# Designing a minibinder for a helical surface of a plasmid killer protein

A protein surface rich in long, charged side chains poses a double problem: a binder must cover their hydrocarbon stems while leaving their polar ends with water or a suitable partner. The site considered here, on a plasmid maintenance system killer protein from unclassified Candidatus Hydrogenedentes, mixes such residues with amides, valines and aromatic rings. All structures and binding outcomes described below are computed predictions, not experimental measurements.

Target sequence: MHVEFANKTLREFYEDWKKVRRKWGNVVARKYVERINIIKSVRDFEELQLLPGLGVHKLIGDRKGSWAMKLTGQHRLIFSIQQEQFEIVLVEEVSKHYDG

Starting minibinder, 82 residues: MSAAAAAAGLTRAERRLEARLSRELRRRVRRDAKRFGLSKKNMLITVAVYAWDRYAPRLSRRERRRLDRFLNRWIDDFIEEQ

A model of the two together, with the target as the first chain:
Amino acid sequence: MHVEFANKTLREFYEDWKKVRRKWGNVVARKYVERINIIKSVRDFEELQLLPGLGVHKLIGDRKGSWAMKLTGQHRLIFSIQQEQFEIVLVEEVSKHYDG
Amino acid sequence: MSAAAAAAGLTRAERRLEARLSRELRRRVRRDAKRFGLSKKNMLITVAVYAWDRYAPRLSRRERRRLDRFLNRWIDDFIEEQ
């Protein structure tokens, strides 16, 4: 799928390893880049949802229309699907998730 | 985990891991890089995530930090060669 970024900083974090590592630390930074690579490699959103271990799920409430996937136990990638001629993933945020 | 594994055994284990990572990287570059427009750097990072997910859950906190440093050095060495 095609990937767009909600802002310049999120794009720079995908493109500049030292910046993203400095922002989120090594583990989260590697997963951020890897998750976006997975999104680029699948044909459509249905294929993405079938991949095990990503925890792709729809958000509700204030984030209605957005989706999340797991980066780590504590971090999530927040994105939306835009349908022009084909599906486009808009990377919106990396959010921190606390249990409880 | 023995003290010998913590102090010295990681070098041997790291050599085995590097060989496995190199083989997986070559496979992914051949199969996927041109098809999906991914750079070698991004494929390297993806291979590092695979290794982390496979090995980190079975490691102590100290061993995870060593794996993390090894993977990060492996990525940095490749980037500096470019």

The binder meets the target mainly through its third and fourth helices. Each trial mutates the best design so far, called the parent, and is compared with it. Mutated positions always belong to the binder.

## 1. Arginine 28 to alanine and aspartate 76 to glutamate

Arg28, in helix 2, has no stable target contact, while Asp76, in helix 4, hydrogen bonds to the target's Trp17 and forms a salt bridge with its Arg21. Predicted binding improves over the starting design, and both mutations are carried forward. Glu76 keeps the salt bridge, and binder Asn72 takes over the bond to Trp17. The longer acid may reach Arg21 more comfortably, although this trial cannot separate the two mutations.

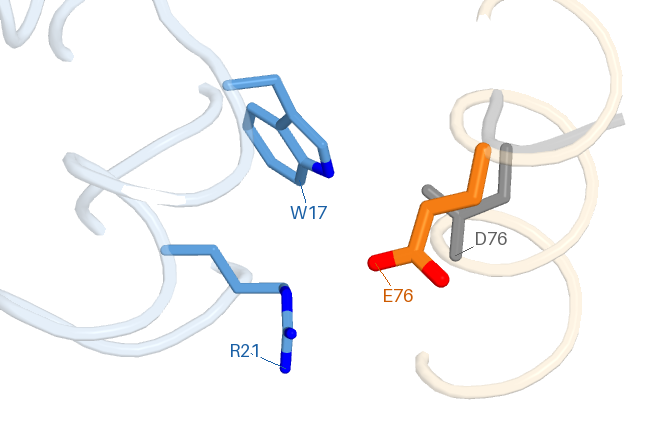
Aspartate 76 to glutamate, with the old side chain in gray, the new one in orange, and target Trp17 and Arg21 in blue. These views use one predicted model apiece and draw its polar contacts as dashes; only those that persist from model to model count as bonds in the text.

## 2. Arginine 66 to leucine

Arg66 lies in helix 4 and makes no lasting contact with the target. The mutation is predicted to weaken binding. Leu66 makes no contact either, and binder Asn42 loses its packing against target Val33. Replacing a presumably exposed charge with hydrocarbon may disturb the binder itself, but the contacts offer no clear explanation.

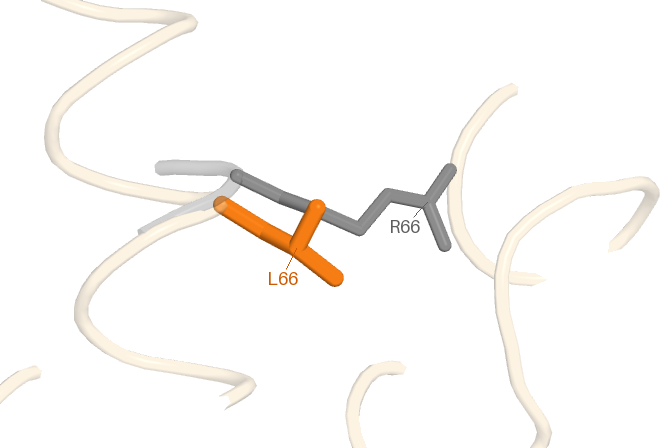
Arginine 66 to leucine, with no target residue near enough to draw.

## 3. Isoleucine 75 to phenylalanine

Ile75, in helix 4, rests against target Trp17 and Arg30. The modelled effect is a large reduction in target engagement. The binder can no longer be placed reliably, which suggests that a rigid aromatic ring does not fit the space that isoleucine fills.

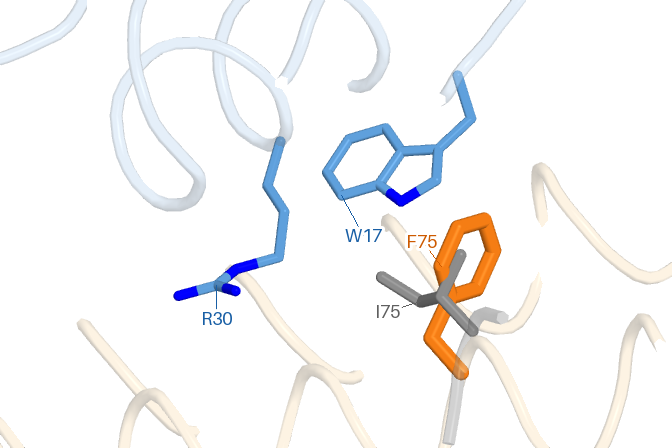
Isoleucine 75 to phenylalanine, beside target Trp17 and Arg30.

## 4. Leucine 71 to asparagine

Leu71, a turn earlier in helix 4, also lies against target Arg30. Following the mutation, computed binding is greatly reduced. Asn71 only grazes the arginine, probably because a small polar amide is a poor substitute for leucine as a cover for its hydrocarbon stem.

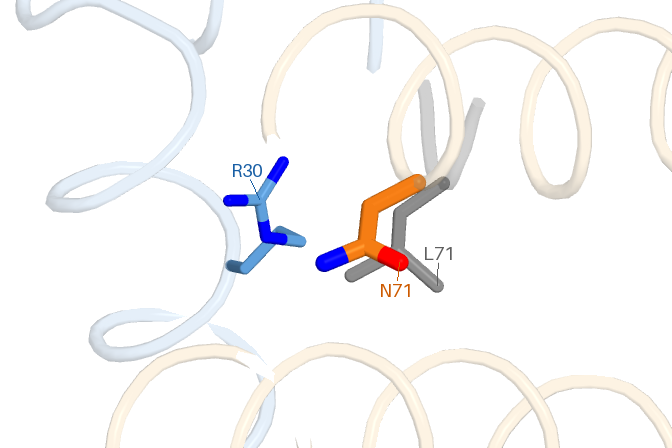
Leucine 71 to asparagine, beside target Arg30.

## 5. Aspartate 68 to glutamate

Asp68, in helix 4, forms a salt bridge with target Arg30 and both touches and hydrogen bonds to target Asn26. With glutamate here, affinity is expected to fall sharply. No dependable binding arrangement emerges. Since the charge is conserved, the likely cause is reach: an extra methylene may carry the carboxylate past its partners.

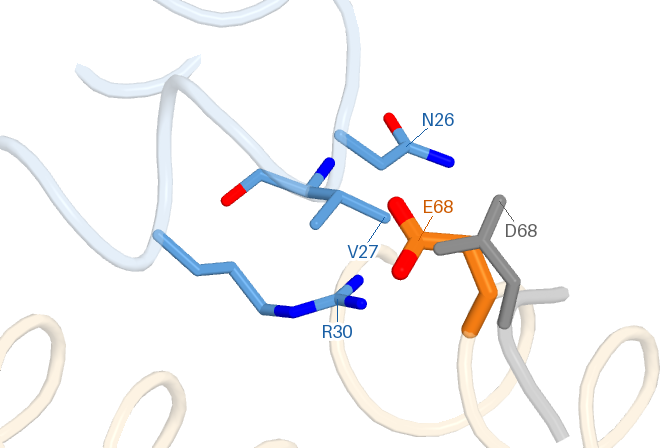
Aspartate 68 to glutamate, laid onto the parent's pose, with target Asn26, Val27 and Arg30.

## 6. Leucine 38 to arginine, alanine 48 to glutamine and leucine 71 to lysine

The loop residue Leu38 contacts target Asn37 and Lys40. Ala48, in helix 3, just brushes target Arg30, which Leu71 covers. Predicted binding deteriorates severely against the parent, and the binder's position becomes uncertain. New positive charges near Lys40 and Arg30 could be repelled, and glutamine could crowd the interface, but no single mutation can be blamed.

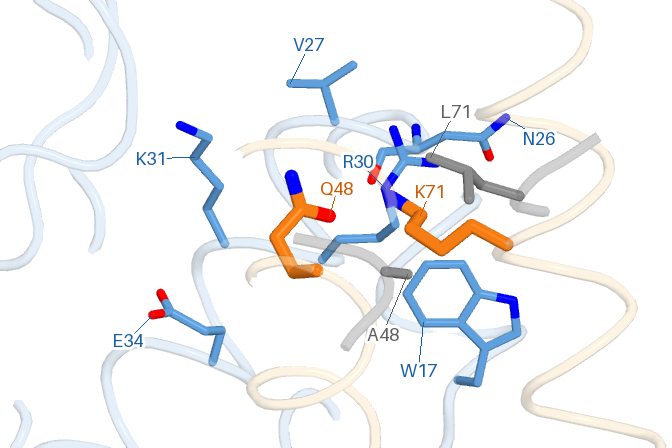
Alanine 48 to glutamine and leucine 71 to lysine, laid onto the parent's pose, with target residues including Trp17, Arg30 and Glu34.

## 7. Tryptophan 52 to phenylalanine, aspartate 68 to glutamate and asparagine 72 to aspartate

Trp52, in helix 3, covers target Val27. In helix 4, Asp68 engages target Asn26 and Arg30, while Asn72 touches Asn26 and hydrogen bonds to target Trp17. Together the mutations are predicted to weaken binding greatly, and no reliable complex results. Glu68 was damaging alone in trial 5 and could suffice here, so little is learned about the other two.

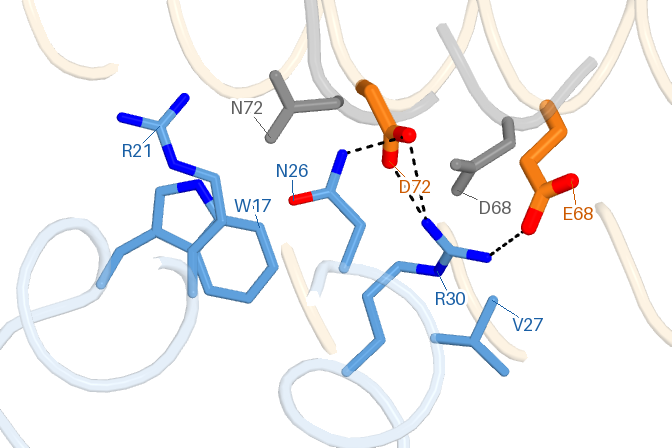
Asparagine 72 to aspartate and aspartate 68 to glutamate, with target residues including Trp17, Asn26 and Arg30.

## 8. Asparagine 42 to glutamine and tyrosine 50 to phenylalanine

In helix 3, Asn42 hydrogen bonds to target Tyr14, nestles against that ring and target Val33, and shares a backbone hydrogen bond with target Asn37. Tyr50 scarcely reaches target Glu34. Modelled engagement is reduced relative to the parent. Gln42 keeps its contacts except that with Val33, and Phe50 remains marginal. The longer amide may fit less snugly, though the lost tyrosine hydroxyl could also matter.

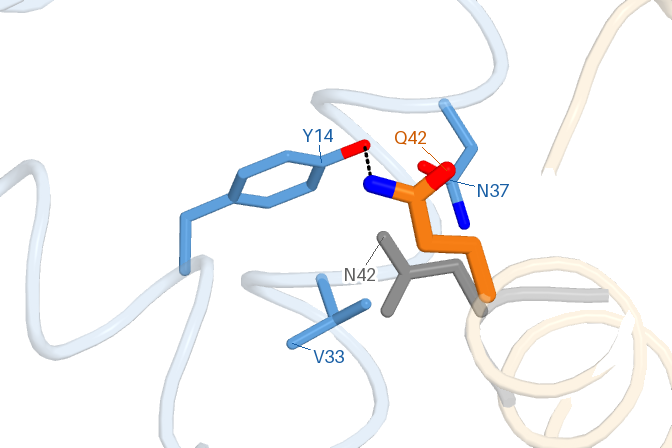
Asparagine 42 to glutamine, among target Tyr14, Val33 and Asn37.

## 9. Alanine 4 to leucine, tyrosine 50 to tryptophan and alanine 56 to glutamate

Ala4 in helix 1 and Ala56 in helix 3 have no persistent target contacts, and Tyr50 only skims target Glu34. Following these mutations, predicted binding is enhanced, and all three pass into the new parent. None of the new side chains holds a stable contact with the target, so the contacts neither explain the gain nor identify its source.

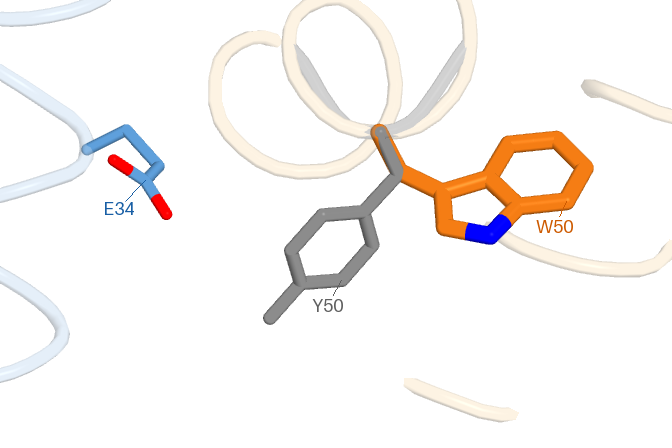
Tyrosine 50 to tryptophan, near target Glu34.

## 10. Arginine 69 to glycine

Arg69 follows Asp68 in helix 4 but has no regular partner on the target. With glycine in its place, affinity is expected to stay about the same, and the parent is retained. Gly69 likewise makes no contact. The side chain appears dispensable, even though glycine generally destabilizes helices.

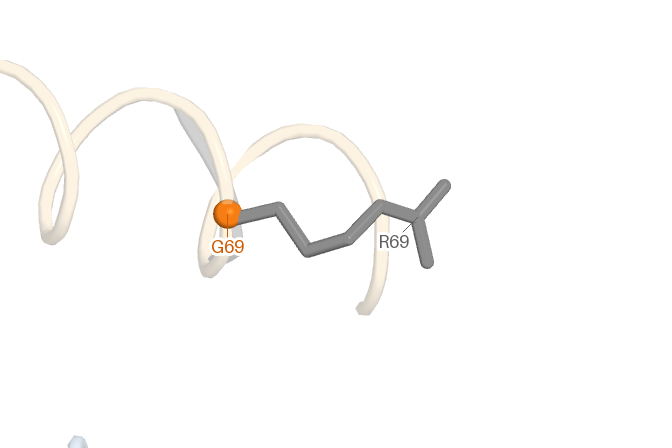
Arginine 69 to glycine, with no target residue within drawing range.

## 11. Leucine 38 to alanine and isoleucine 75 to glutamine

Leu38 lies against target Asn37 and Lys40, and Ile75 against target Trp17 and Arg30. Computed binding deteriorates markedly, leaving no trustworthy placement of the binder. Both mutations remove nonpolar surface from the interface, a plausible cause, although their shares cannot be separated.

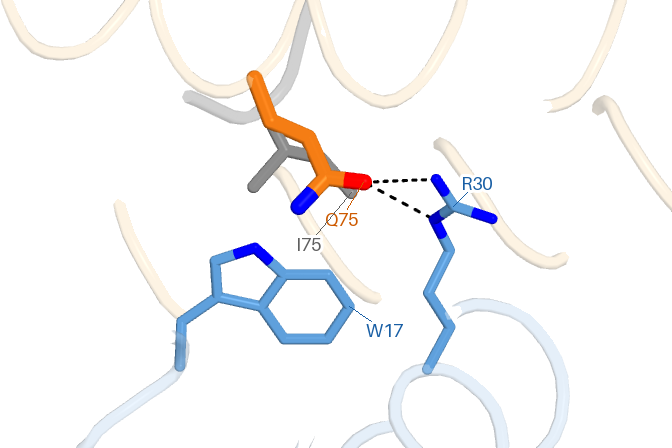
Isoleucine 75 to glutamine, beside target Trp17 and Arg30.

## 12. Alanine 48 to serine

Ala48 makes only glancing contact with target Arg30. The mutation is predicted to weaken binding greatly. Ser48 touches Arg30 just as lightly, but contacts shift elsewhere: binder Leu38 leaves target Lys40, binder Asn42 trades packing against target Tyr14 and Val33 for Asn37, and binder Trp50 gains a hydrogen bond to target Glu34. A hydroxyl may be poorly accommodated here, or serine may loosen helix 3.

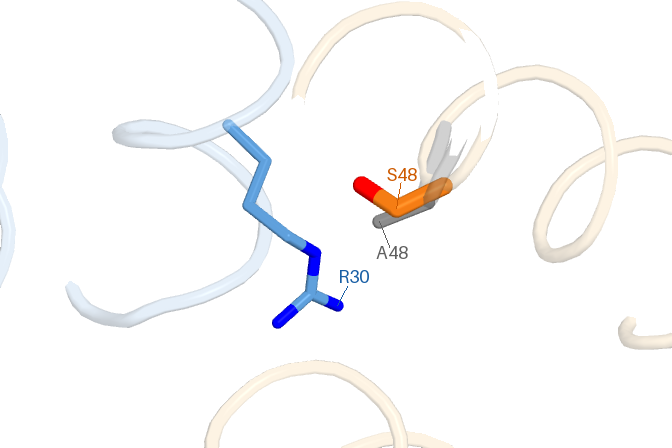
Alanine 48 to serine, near target Arg30.

## 13. Glutamate 76 to aspartate

Glu76 forms a salt bridge with target Arg21, and this mutation restores the starting residue. The modelled effect is reduced target engagement. Asp76 keeps the bridge and regains its hydrogen bond to target Trp17, while binder Asn72 adds bonds to target Asn26 and Arg30. Additional hydrogen bonds thus need not mean a better design. This isolated comparison favors glutamate, perhaps for its reach, though the contacts do not show why.

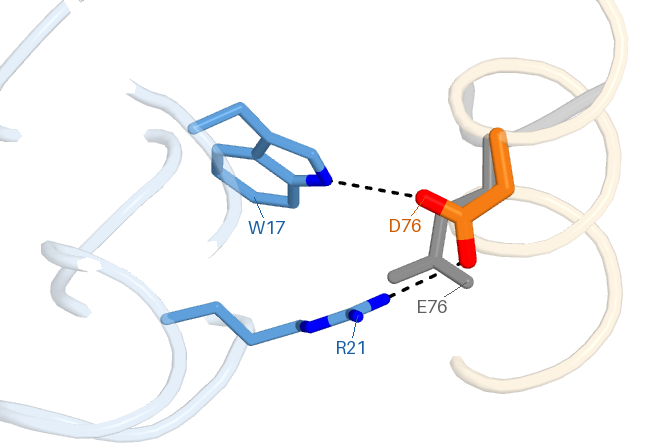
Glutamate 76 to aspartate, beside target Trp17 and Arg21.

## 14. Glutamate 76 to phenylalanine

The parent again offers Glu76 to target Arg21. With phenylalanine substituted, affinity is expected to decrease steeply. The salt bridge disappears and the ring settles against target Lys18. Binder Leu38 and Asn42 lose packing contacts, although Trp50 bonds to target Glu34. Both acids fare better than the ring, which suggests that this position needs a negative charge.

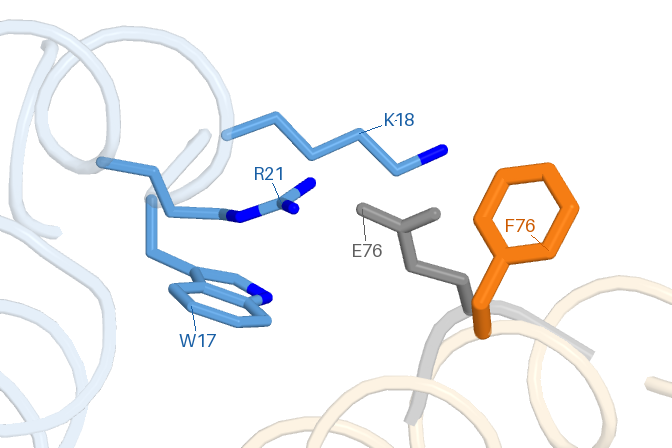
Glutamate 76 to phenylalanine, with target Trp17, Lys18 and Arg21.

## 15. Threonine 46 to isoleucine, alanine 48 to glycine and aspartate 68 to serine

Thr46, in helix 3, touches target Glu34 and hydrogen bonds to target Asn37. Ala48 borders target Arg30, which Asp68 engages along with target Asn26. Predicted binding deteriorates drastically, and the complex is no longer well defined. Losing the threonine hydroxyl, making the helix more flexible and removing the charge opposite Arg30 could each contribute.

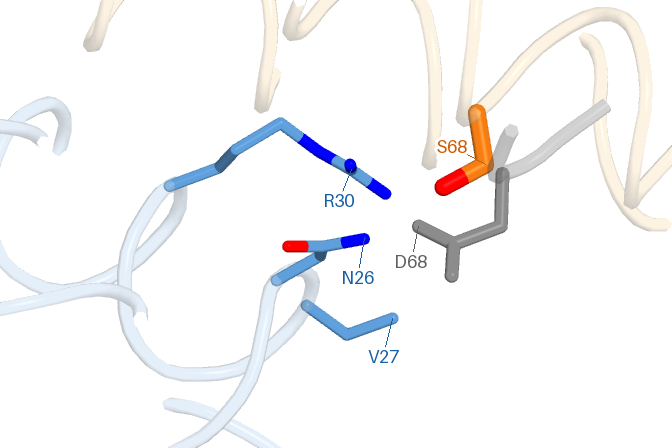
Aspartate 68 to serine, laid onto the parent's pose, with target Asn26, Val27 and Arg30.

## 16. Aspartate 53 to serine

Asp53, in helix 3, forms a salt bridge with target Lys31. The mutation weakens computed binding. Ser53, short and neutral, has no lasting target contact, so the missing charge pair is the likely reason.

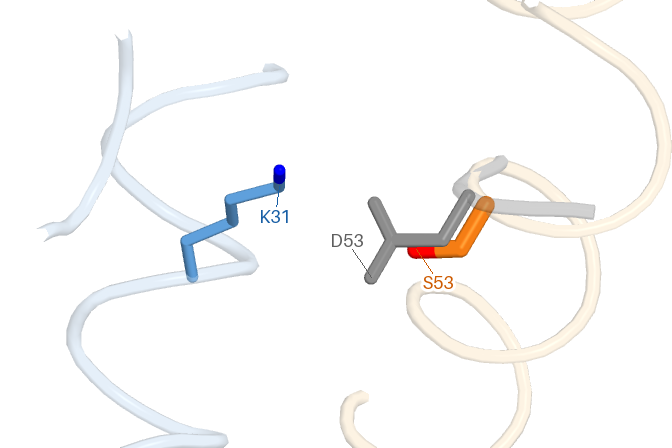
Aspartate 53 to serine, near target Lys31.

## 17. Leucine 44 to alanine

Leu44 sits in helix 3 without a consistent target contact. Modelled engagement is improved, and the variant becomes the parent. Ala44 makes no contact either, but binder Trp50 gains a hydrogen bond to target Glu34, while binder Phe36, Leu38 and Asn42 lose packing against target Ser41, Lys40 and Tyr14, respectively. The smaller side chain may let the helix settle differently. The new bond is an insufficient explanation, since it also appears in the much poorer variants of trials 12 and 14.

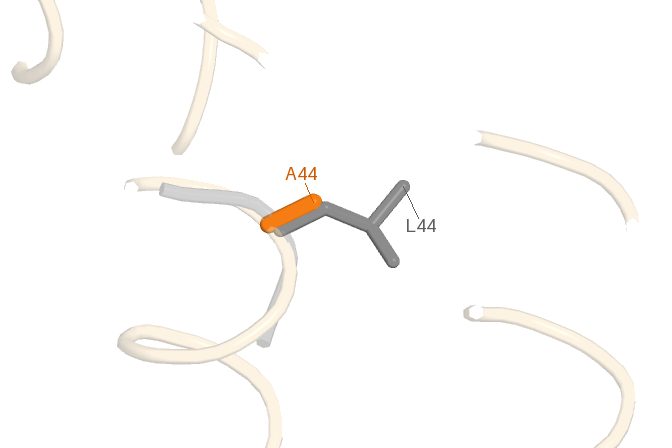
Leucine 44 to alanine, with no target residue close enough to show.

## 18. Serine 22 to alanine, arginine 30 to glutamate and arginine 69 to glycine

Ser22 and the binder's own Arg30 lie in helix 2 and, like Arg69, have no stable target contacts. Following the mutations, predicted binding is essentially unaltered, and the parent is kept. The new residues also stay out of the interface, which probably explains why even a charge reversal is tolerated.

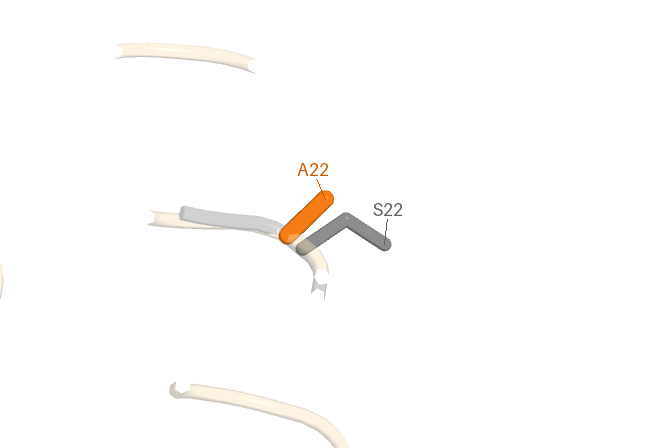
Serine 22 to alanine, with no target residue near enough to appear.

## 19. Asparagine 42 to histidine, aspartate 53 to serine and isoleucine 75 to methionine

Asn42 bonds to target Tyr14 and Asn37, Asp53 pairs with target Lys31, and Ile75 contacts target Trp17 and Arg30. With all three replaced, affinity is expected to drop substantially. His42 lies against Tyr14 and bonds to its backbone but leaves Asn37, Ser53 loses the salt bridge, and Met75 keeps isoleucine's partners. Binder Glu76 gains a bond to Trp17, whereas Asp68 releases target Asn26 and Leu71 slips off Arg30. Ser53 alone cost less in trial 16, so the other mutations probably add to the damage.

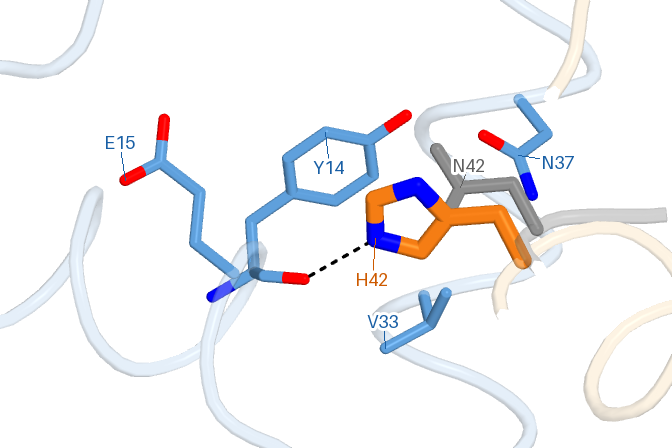
Asparagine 42 to histidine, among target Tyr14, Glu15, Val33 and Asn37.

## The resulting design and the requirements of the site

The best design is that of trial 17, predicted to bind far better than the start. It carries alanine 4 to leucine, arginine 28 to alanine, leucine 44 to alanine, tyrosine 50 to tryptophan, alanine 56 to glutamate and aspartate 76 to glutamate.

Final sequence: MSALAAAAGLTRAERRLEARLSRELRRAVRRDAKRFGLSKKNMAITVAVWAWDRYEPRLSRRERRRLDRFLNRWIEDFIEEQ

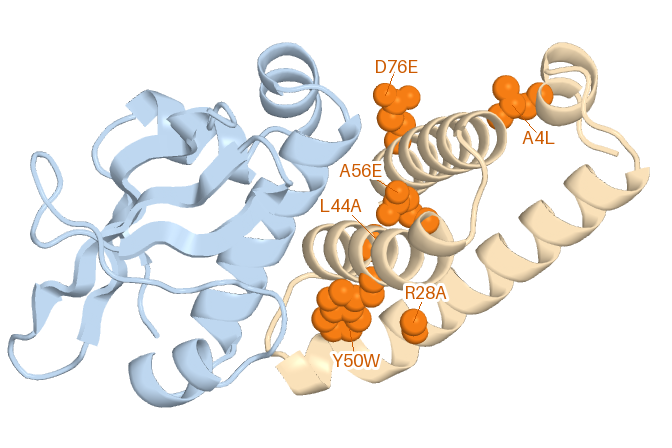
The final complex, with the target in pale blue, the binder in pale orange, and side chains that differ from the start as orange spheres.

The predictions favor a binder that surrounds target Arg30 with aliphatic side chains and meets its charge with a short acid. Leu71, Ile75 and Asp68 are the best supported, since a single substitution at each is very costly. Binder Ile45 and Val49 extend this nonpolar surface, Trp52 covers target Val27, Ile79 covers target Trp17, and Leu38, Asn42 and Thr46 gather around target Asn37, although none of these is tested alone.

Around this center, the predictions favor acids opposite the target's bases, with length chosen for each position: aspartate at 53 for Lys31, and glutamate at 76 for Arg21. They also favor alanine at 44 and 48, where indirect effects appear to matter. They disfavor a longer acid at 68, a polar residue at 48 or 71, phenylalanine at 75 or 76, and leucine at 66. The predicted gains come from changes at the margins of the interface or outside it, with the residues around target Arg30 left intact.